Q: The target is thiamine-phosphate pyrophosphorylase from an unclassified Nitratiruptor.

Target sequence: MHLPASKIDYIKEAKRAKLFVIVSTHNEEEMKRAQRAGADMITYSPIFPTPNKGVPKGVKSLRKIVCKSKIPVIALGGIVTKRHIHKIKAARAAGFASIRYFVSPL

Starting nanobody: QVQLVESGGGLVQTGGSLRLSCAASGRTSGINAIGWFRQAPGKEREFVSSINLREGFTFYANSVKGRFTISRDNAKNTVYLQMNSLKAEDTAVYYCAALRGPIQWSNNPRLYAYWGQGTQVTVSS

Predicted complex (target, then binder):
């Protein structure tokens, strides 16, 4: 189950129903709230430039979130190249998602 | 709904090679990737390698990079893990696993929906 951080009360309800809960987060405060409410994982977005999504967080911010989080962090937003994937792994993200431009550069 | 069956495990000397197979059957639509995890006694299950079924993109743990190669049969329901230059620390039960949904890669076993029963690999010196 994937929830926005603004729906923290739903996290507790979902965990009572024994669901696996992933929460979308965009800053450290949201990460801490989701973790405290019992989320199993979080997403952190956007990492790289993403059309119509505002200022990207960057890899330094991702690394900081991963370091502080006690639950796994999935990187999301603008991950479209092998170089992006390398940076995500170097930041110790537990995974990534990308549905638009997953390409294998020659 | 998806069955994964590993084969190819066994006993091998340090420096030797083994090839693991993962045969997938059942309703494989929605599977993004098939990968390998391993678990040594007293340790957590750890990511080894995975391959995306649509794009063919491959991923490796740092500990196996350059020694292990993941590939997919042209018949497309079997994934192989070629393991070369085997070391004692490669001794483990190797599990095949399937990743569903929008996630393209993860080293977290909790994101994998289907698992095989495992095959033992023992590297002796």
């Amino acid at each position: 189950m994937h929830l926005p951080a603004s729906k923290i009360d739903y996290i507790k309800e979902a965990k009572r129903a024994k669901l696996f809960v992933i929460v979308s987060t965009h800053n450290e405060e949201e990460m801490k709230r989701a973790q405290r409410a019992g989320a199993d994982m979080i997403t952190y977005s956007p990492i790289f430039p993403t059309p119509n999504k505002g200022v990207p967080k960057g890899v330094k911010s991702l690394r900081k979130i991963v370091c502080k989080s006690k639950i796994p962090v999935i990187a999301l937003g603008g991950i479209v190249t092998k170089r992006h994937i390398h940076k995500i792994k170097a930041a110790r993200a537990a995974g990534f998602a990308s549905i638009r431009y997953f390409v294998s550069p020659l | 709904q998806v069955q994964l069956v590993e084969s190819g495990g066994g006993l091998v000397q340090t420096g030797g090679s083994l090839r693991l197979s993962c045969a997938a059957s059942g309703r494989t639509s929605g599977i993004n990737a098939i990968g390998w995890f391993r678990q040594a006694p007293g340790k957590e299950r750890e990511f080894v390698s995975s391959i995306n079924l649509r794009e063919g993109f491959t991923f490796y743990a740092n500990s196996v990079k350059g020694r292990f190669t993941i590939s997919r049969d042209n018949a497309k329901n079997t994934v192989y893990l070629q393991m070369n230059s085997l070391k004692a620390e490669d001794t483990a039960v190797y599990y095949c696993a399937a990743l569903r949904g929008p996630i393209q890669w993860s080293n977290n076993p909790r994101l994998y929906a289907y698992w095989g029963q495992g095959t033992q690999v023992t590297v002796s010196s």

A: All structures and binding changes here are computed predictions, not laboratory measurements.

Q: The first trial gives the binder asparagine in place of Trp105 and alanine in place of Arg110. What happens?

A: Predicted affinity decreases sharply. In CDR3, Trp105 rests against the target's Lys89, Gly95 and Phe96, while Arg110 forms a salt bridge with its Asp40. The variant cannot be placed reliably, and either loss could be responsible.

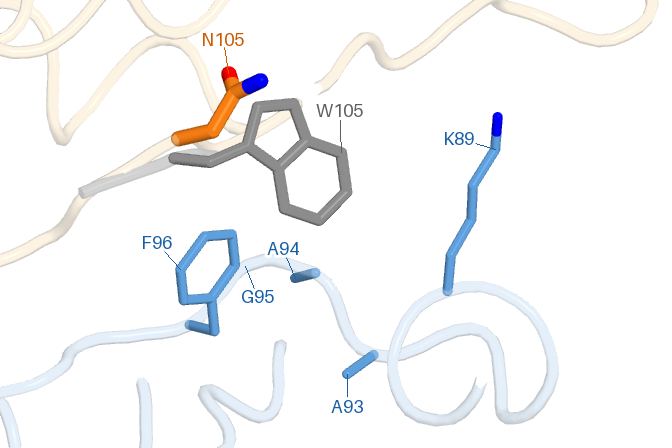
Asparagine in place of Trp105, with the old side chain gray, the new one orange and target residues, including Lys89 and Phe96, blue. These views use one predicted model apiece and draw its polar contacts as dashes; only those that persist from model to model count as bonds in the text.

Q: What about aspartate in place of Asn108?

A: Predicted binding is stronger, and the mutation is kept. Either side chain lies against target Met41. Elsewhere, binder Phe59 reaches target Lys89 and binder Pro102 gains a backbone hydrogen bond with target Ser98, so the benefit may be indirect.

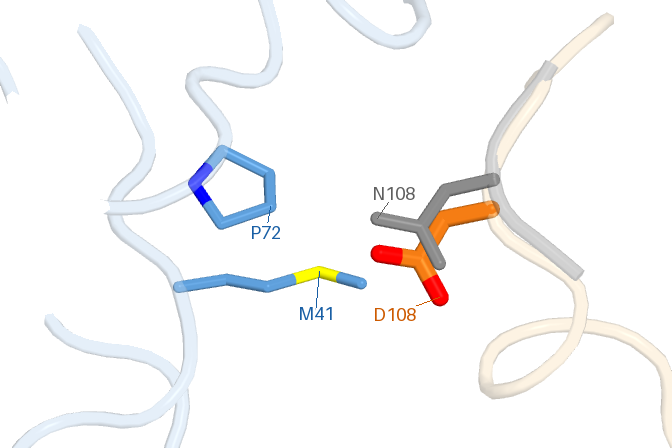
Aspartate in place of Asn108, beside target Met41 and Pro72.

Q: Asparagine in place of Pro102, with valine in place of Leu111?

A: Predicted affinity increases, so both carry forward. Asn102 keeps the backbone bond to target Ser98 but gives up proline's contact with target Phe102. Val111 touches the target's hydrophobic Phe20 and Met41, where leucine reaches only Met41. Neither mutation can be credited alone.

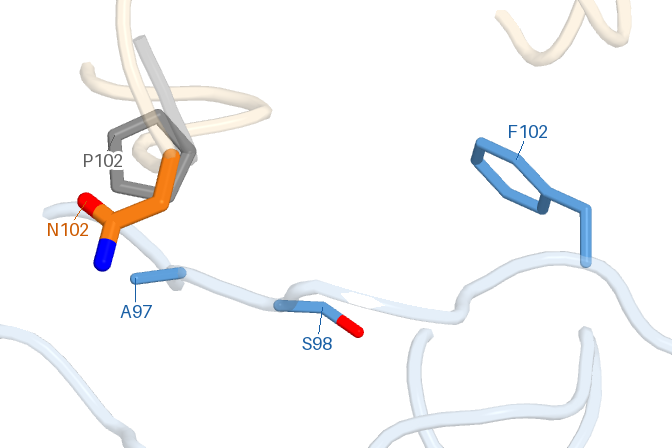
Asparagine in place of Pro102, near target Ala97, Ser98 and Phe102.

Q: How do leucine in place of Phe57 and histidine in place of Arg110 fare?

A: They are predicted to weaken binding. Leu57, in CDR2, keeps target Lys82 but loses Ile85. Histidine, shorter and mostly uncharged, loses arginine's salt bridge and hydrogen bond to target Asp40 and only grazes Phe20.

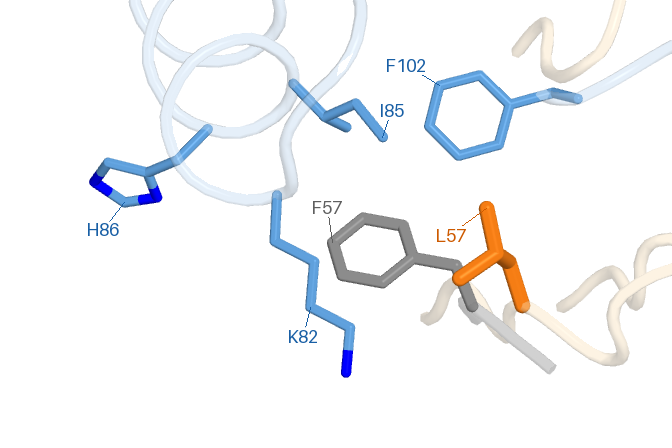
Leucine in place of Phe57, near target Lys82 and Ile85.

Q: And alanine in place of Ile103?

A: Predicted binding is much weaker. Both residues only brush target Phe96 and Ala97, so direct contacts don't explain it. The binder shifts, and its Phe57 and Phe59 lose contacts, suggesting that bulk at 103 supports the loop's position.

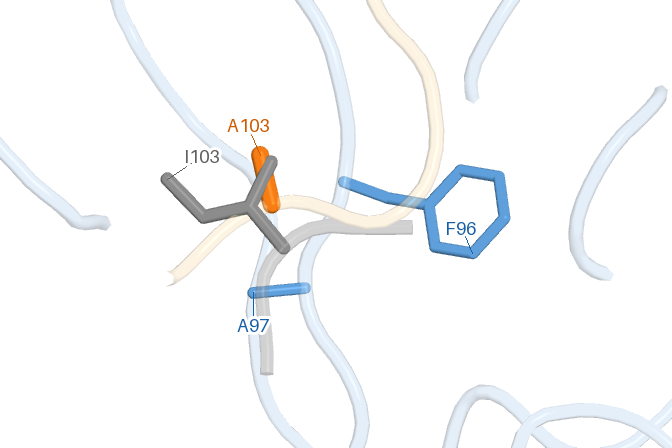
Alanine in place of Ile103, beside target Phe96 and Ala97.

Q: Histidine in place of Asn102, plus tryptophan in place of Ile103?

A: Predicted binding is essentially unchanged, and neither is kept. His102 retains the backbone bond to target Ser98 and adds Ile99, while Trp103 reaches target Ile22 and Ile74. The extra hydrophobic contact brings no net gain.

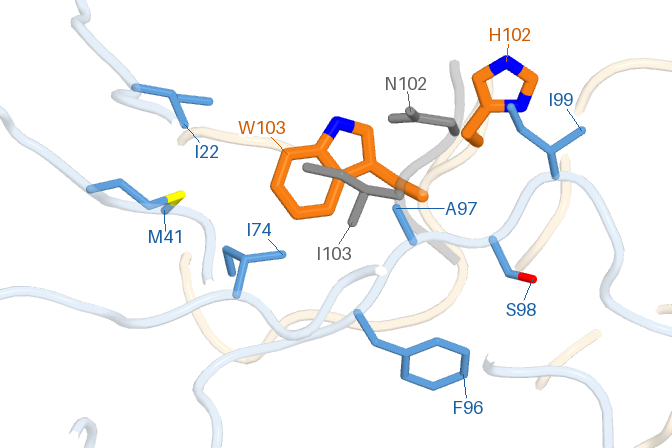
Histidine in place of Asn102 and tryptophan in place of Ile103, with target Ile22, Ile74, Ser98 and Ile99.

Q: What does phenylalanine in place of Gln104 do?

A: Predicted affinity decreases. The backbone bond to target Phe96 survives, as does packing against Phe96 and Tyr101, and the ring adds target Phe102. These contacts don't account for the decline.

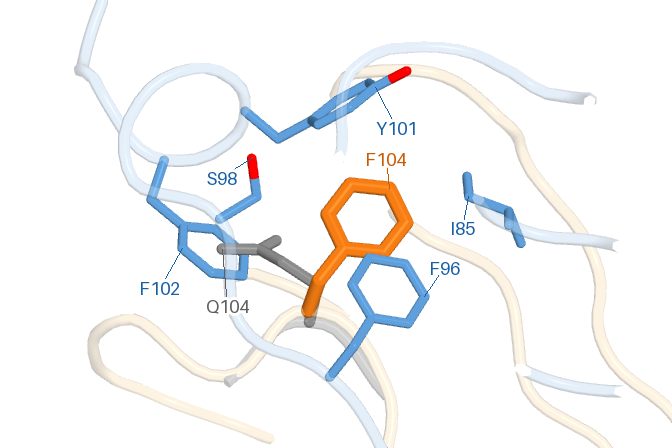
Phenylalanine in place of Gln104, among target Phe96, Tyr101 and Phe102.

Q: Lysine in place of both Asn102 and Arg110?

A: Predicted binding is greatly reduced. The binder moves, Lys102 loses the backbone bond to target Ser98, and Lys110 loses target Phe20 and Asp40. In this pair, keeping a positive charge does not preserve arginine's contacts.

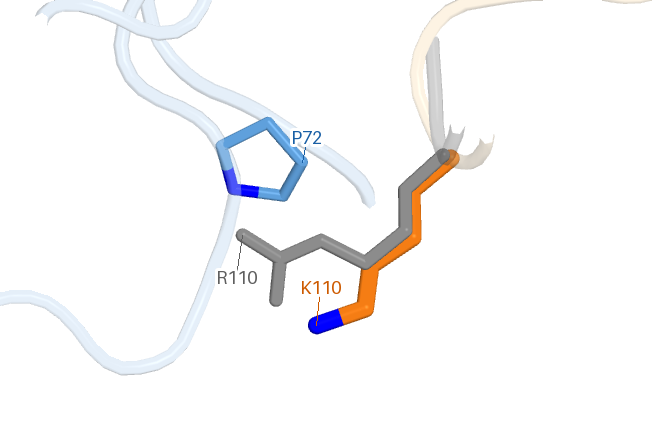
Lysine in place of Arg110, near target Pro72, with the old binder laid onto the new pose.

Q: Leucine in place of Asn32, with lysine in place of Ser106?

A: Predicted affinity decreases steeply, and no dependable pose emerges. Asn32, in CDR1, has no consistent target contact, whereas Ser106 hydrogen-bonds to the backbone of target Ala94. A long lysine may not fit there, though the trial doesn't separate the mutations.

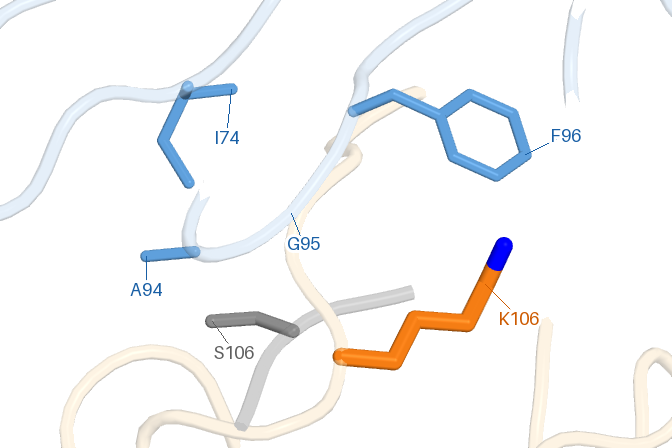
Lysine in place of Ser106, laid onto the earlier pose near target Ile74, Ala94 and Gly95.

Q: How about tyrosine in place of Phe59 and glycine in place of Arg110?

A: Predicted binding is far weaker. Tyr59 only skims target Ile85, Lys89 and Phe96, against which phenylalanine packs. Glycine has no side chain to pair with target Asp40. Either mutation, or both, could be the cause.

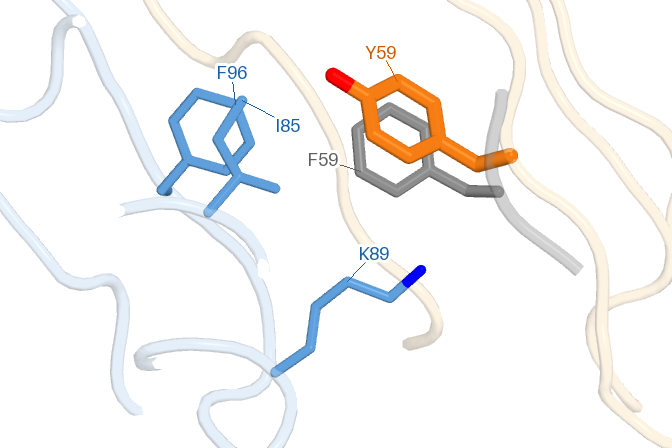
Tyrosine in place of Phe59, beside target Ile85, Lys89 and Phe96.

Q: Arginine in place of Glu55, with isoleucine in place of Phe59?

A: Predicted binding is improved, making this the best design so far. Position 55 touches the target only lightly either way. Ile59 keeps target Ile85 and Lys89, while binder Phe57 leaves target Lys82 and takes over Phe96. The binder's framework now hydrogen-bonds to Lys89 through Asn62 and the Tyr60 backbone. The smaller residue at 59 may allow this approach, though Arg55 could contribute.

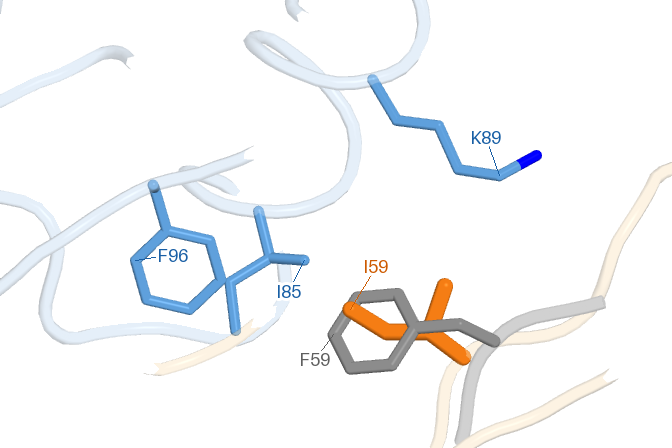
Isoleucine in place of Phe59, beside target Ile85, Lys89 and Phe96.

Q: What follows from glutamine in place of Trp105?

A: A large decrease in predicted affinity. Glutamine keeps the backbone bond and packing with target Phe96 but loses Ile88, Ala94 and Gly95, and the binder shifts. This nonpolar patch seems to need the broad ring, consistent with the earlier asparagine variant.

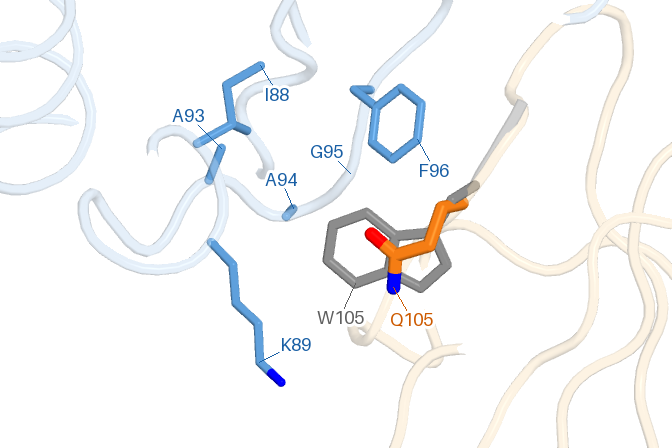
Glutamine in place of Trp105, near target Ile88, Ala94, Gly95 and Phe96.

Q: Arginine in place of Phe57, plus tryptophan in place of Asp108?

A: The pair is predicted to weaken binding greatly. Arg57 trades packing against target Phe96 for a hydrogen bond to the Val80 backbone, and Trp108 adds target Pro72. Binder Asn62 and Arg110 lose their hydrogen bonds to the target, which may outweigh the gains.

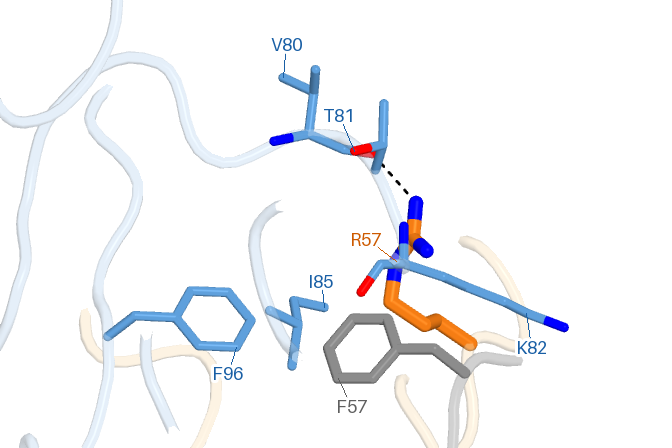
Arginine in place of Phe57, near target Val80, Ile85 and Phe96.

Q: Proline in place of Gln104, with alanine in place of Ser106?

A: Predicted binding is much reduced, leaving the pose uncertain. Proline lacks a backbone amide hydrogen and may distort the pairing with target Phe96. Alanine lacks the hydroxyl that bonds to target Ala94. Their separate effects are unknown.

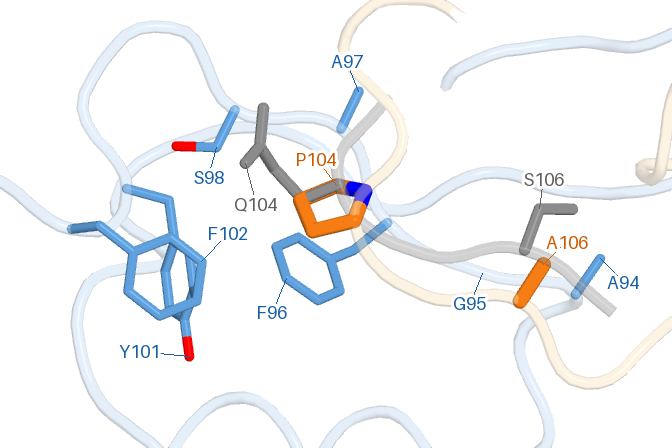
Proline in place of Gln104 and alanine in place of Ser106, along target Ala94 through Ser98.

Q: And threonine in place of Ile103, with glutamine in place of Asp108?

A: Predicted affinity decreases. Position 103 stays in light contact, and Gln108 extends beyond target Met41 to Pro72 and Ala94. Binder Arg110 swaps its hydrogen bond with target Asp40 for a salt bridge, and binder Val111 loses target Phe20. That rearrangement, or less bulk at 103, may explain it.

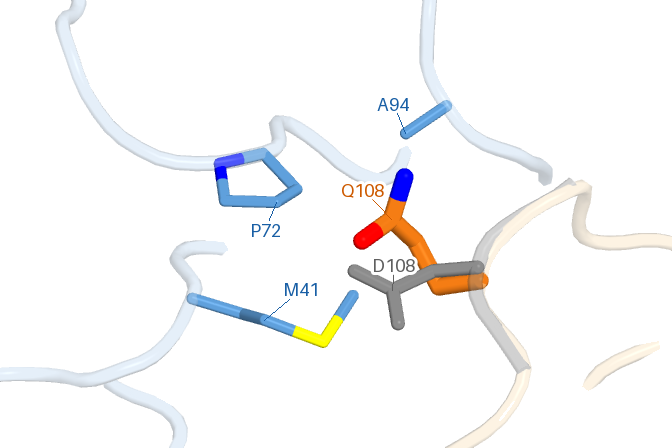
Glutamine in place of Asp108, beside target Met41, Pro72 and Ala94.

Q: What about aspartate in place of Pro109?

A: Predicted binding is about the same, and proline stays. Neither residue makes lasting contact with the target, which probably explains the tolerance.

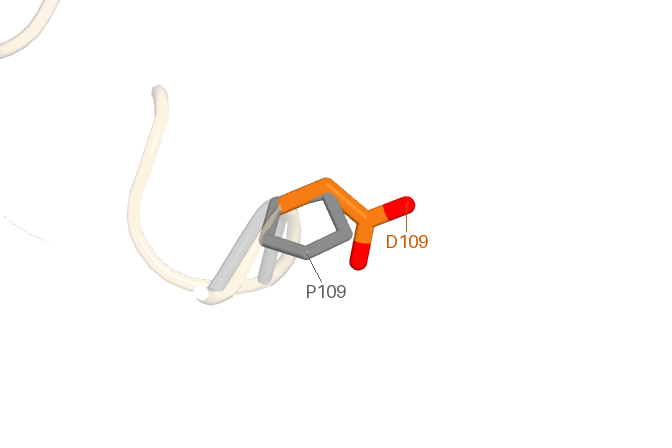
Aspartate in place of Pro109, with no target residue close enough to draw.

Q: Tryptophan in place of Ile59?

A: Predicted binding is weaker than for the best design so far. Tryptophan keeps target Ile85 and Lys89 and reaches Phe96, but binder Phe57 loses Phe96, and the framework's hydrogen bonds to Lys89 disappear. A large ring here plausibly holds the framework away.

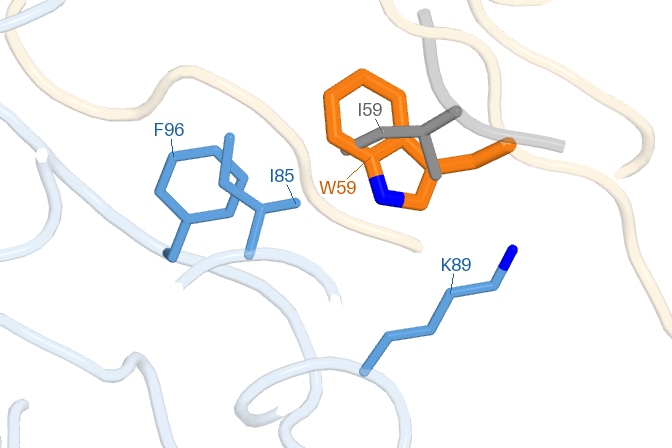
Tryptophan in place of Ile59, beside target Ile85, Lys89 and Phe96.

Q: Which design is best overall?

A: The one carrying Arg55, Ile59, Asn102, Asp108 and Val111. Its predicted binding is far stronger than the starting nanobody's, and its interface is modelled with confidence.

Final sequence: QVQLVESGGGLVQTGGSLRLSCAASGRTSGINAIGWFRQAPGKEREFVSSINLRRGFTIYANSVKGRFTISRDNAKNTVYLQMNSLKAEDTAVYYCAALRGNIQWSNDPRVYAYWGQGTQVTVSS

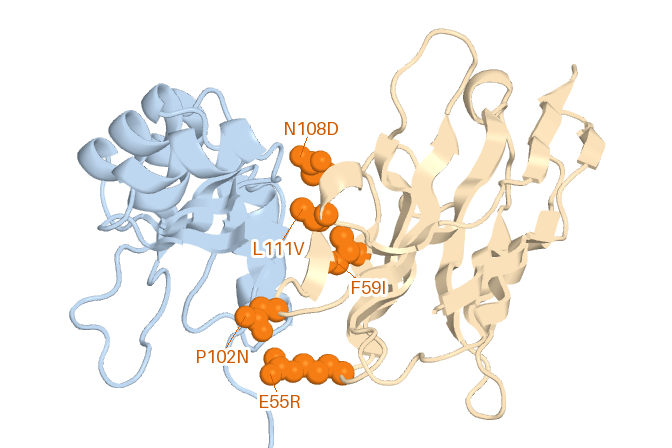
The final complex, with the target pale blue, the binder pale orange and side chains that differ from the start as orange spheres.

Q: What does this target want from a binder?

A: The predictions favor a CDR3 whose backbone at 102, 104, 105 and 107 pairs with target Ser98, Phe96 and Ala94. That loop does best with a bulky hydrophobic residue at 103, glutamine at 104, tryptophan at 105 and aspartate at 108. Paired mutations also point, less certainly, to a small hydroxyl at 106, arginine at 110 for target Asp40, and valine at 111 for target Phe20 and Met41.

In CDR2, they favor phenylalanine at 57 and a compact hydrophobic residue at 59 against target Ile85, with the framework reaching target Lys89. They argue against shrinking binder residues 103 or 105, replacing Arg110, or adding rings at 59 or 104 simply to touch more of the target.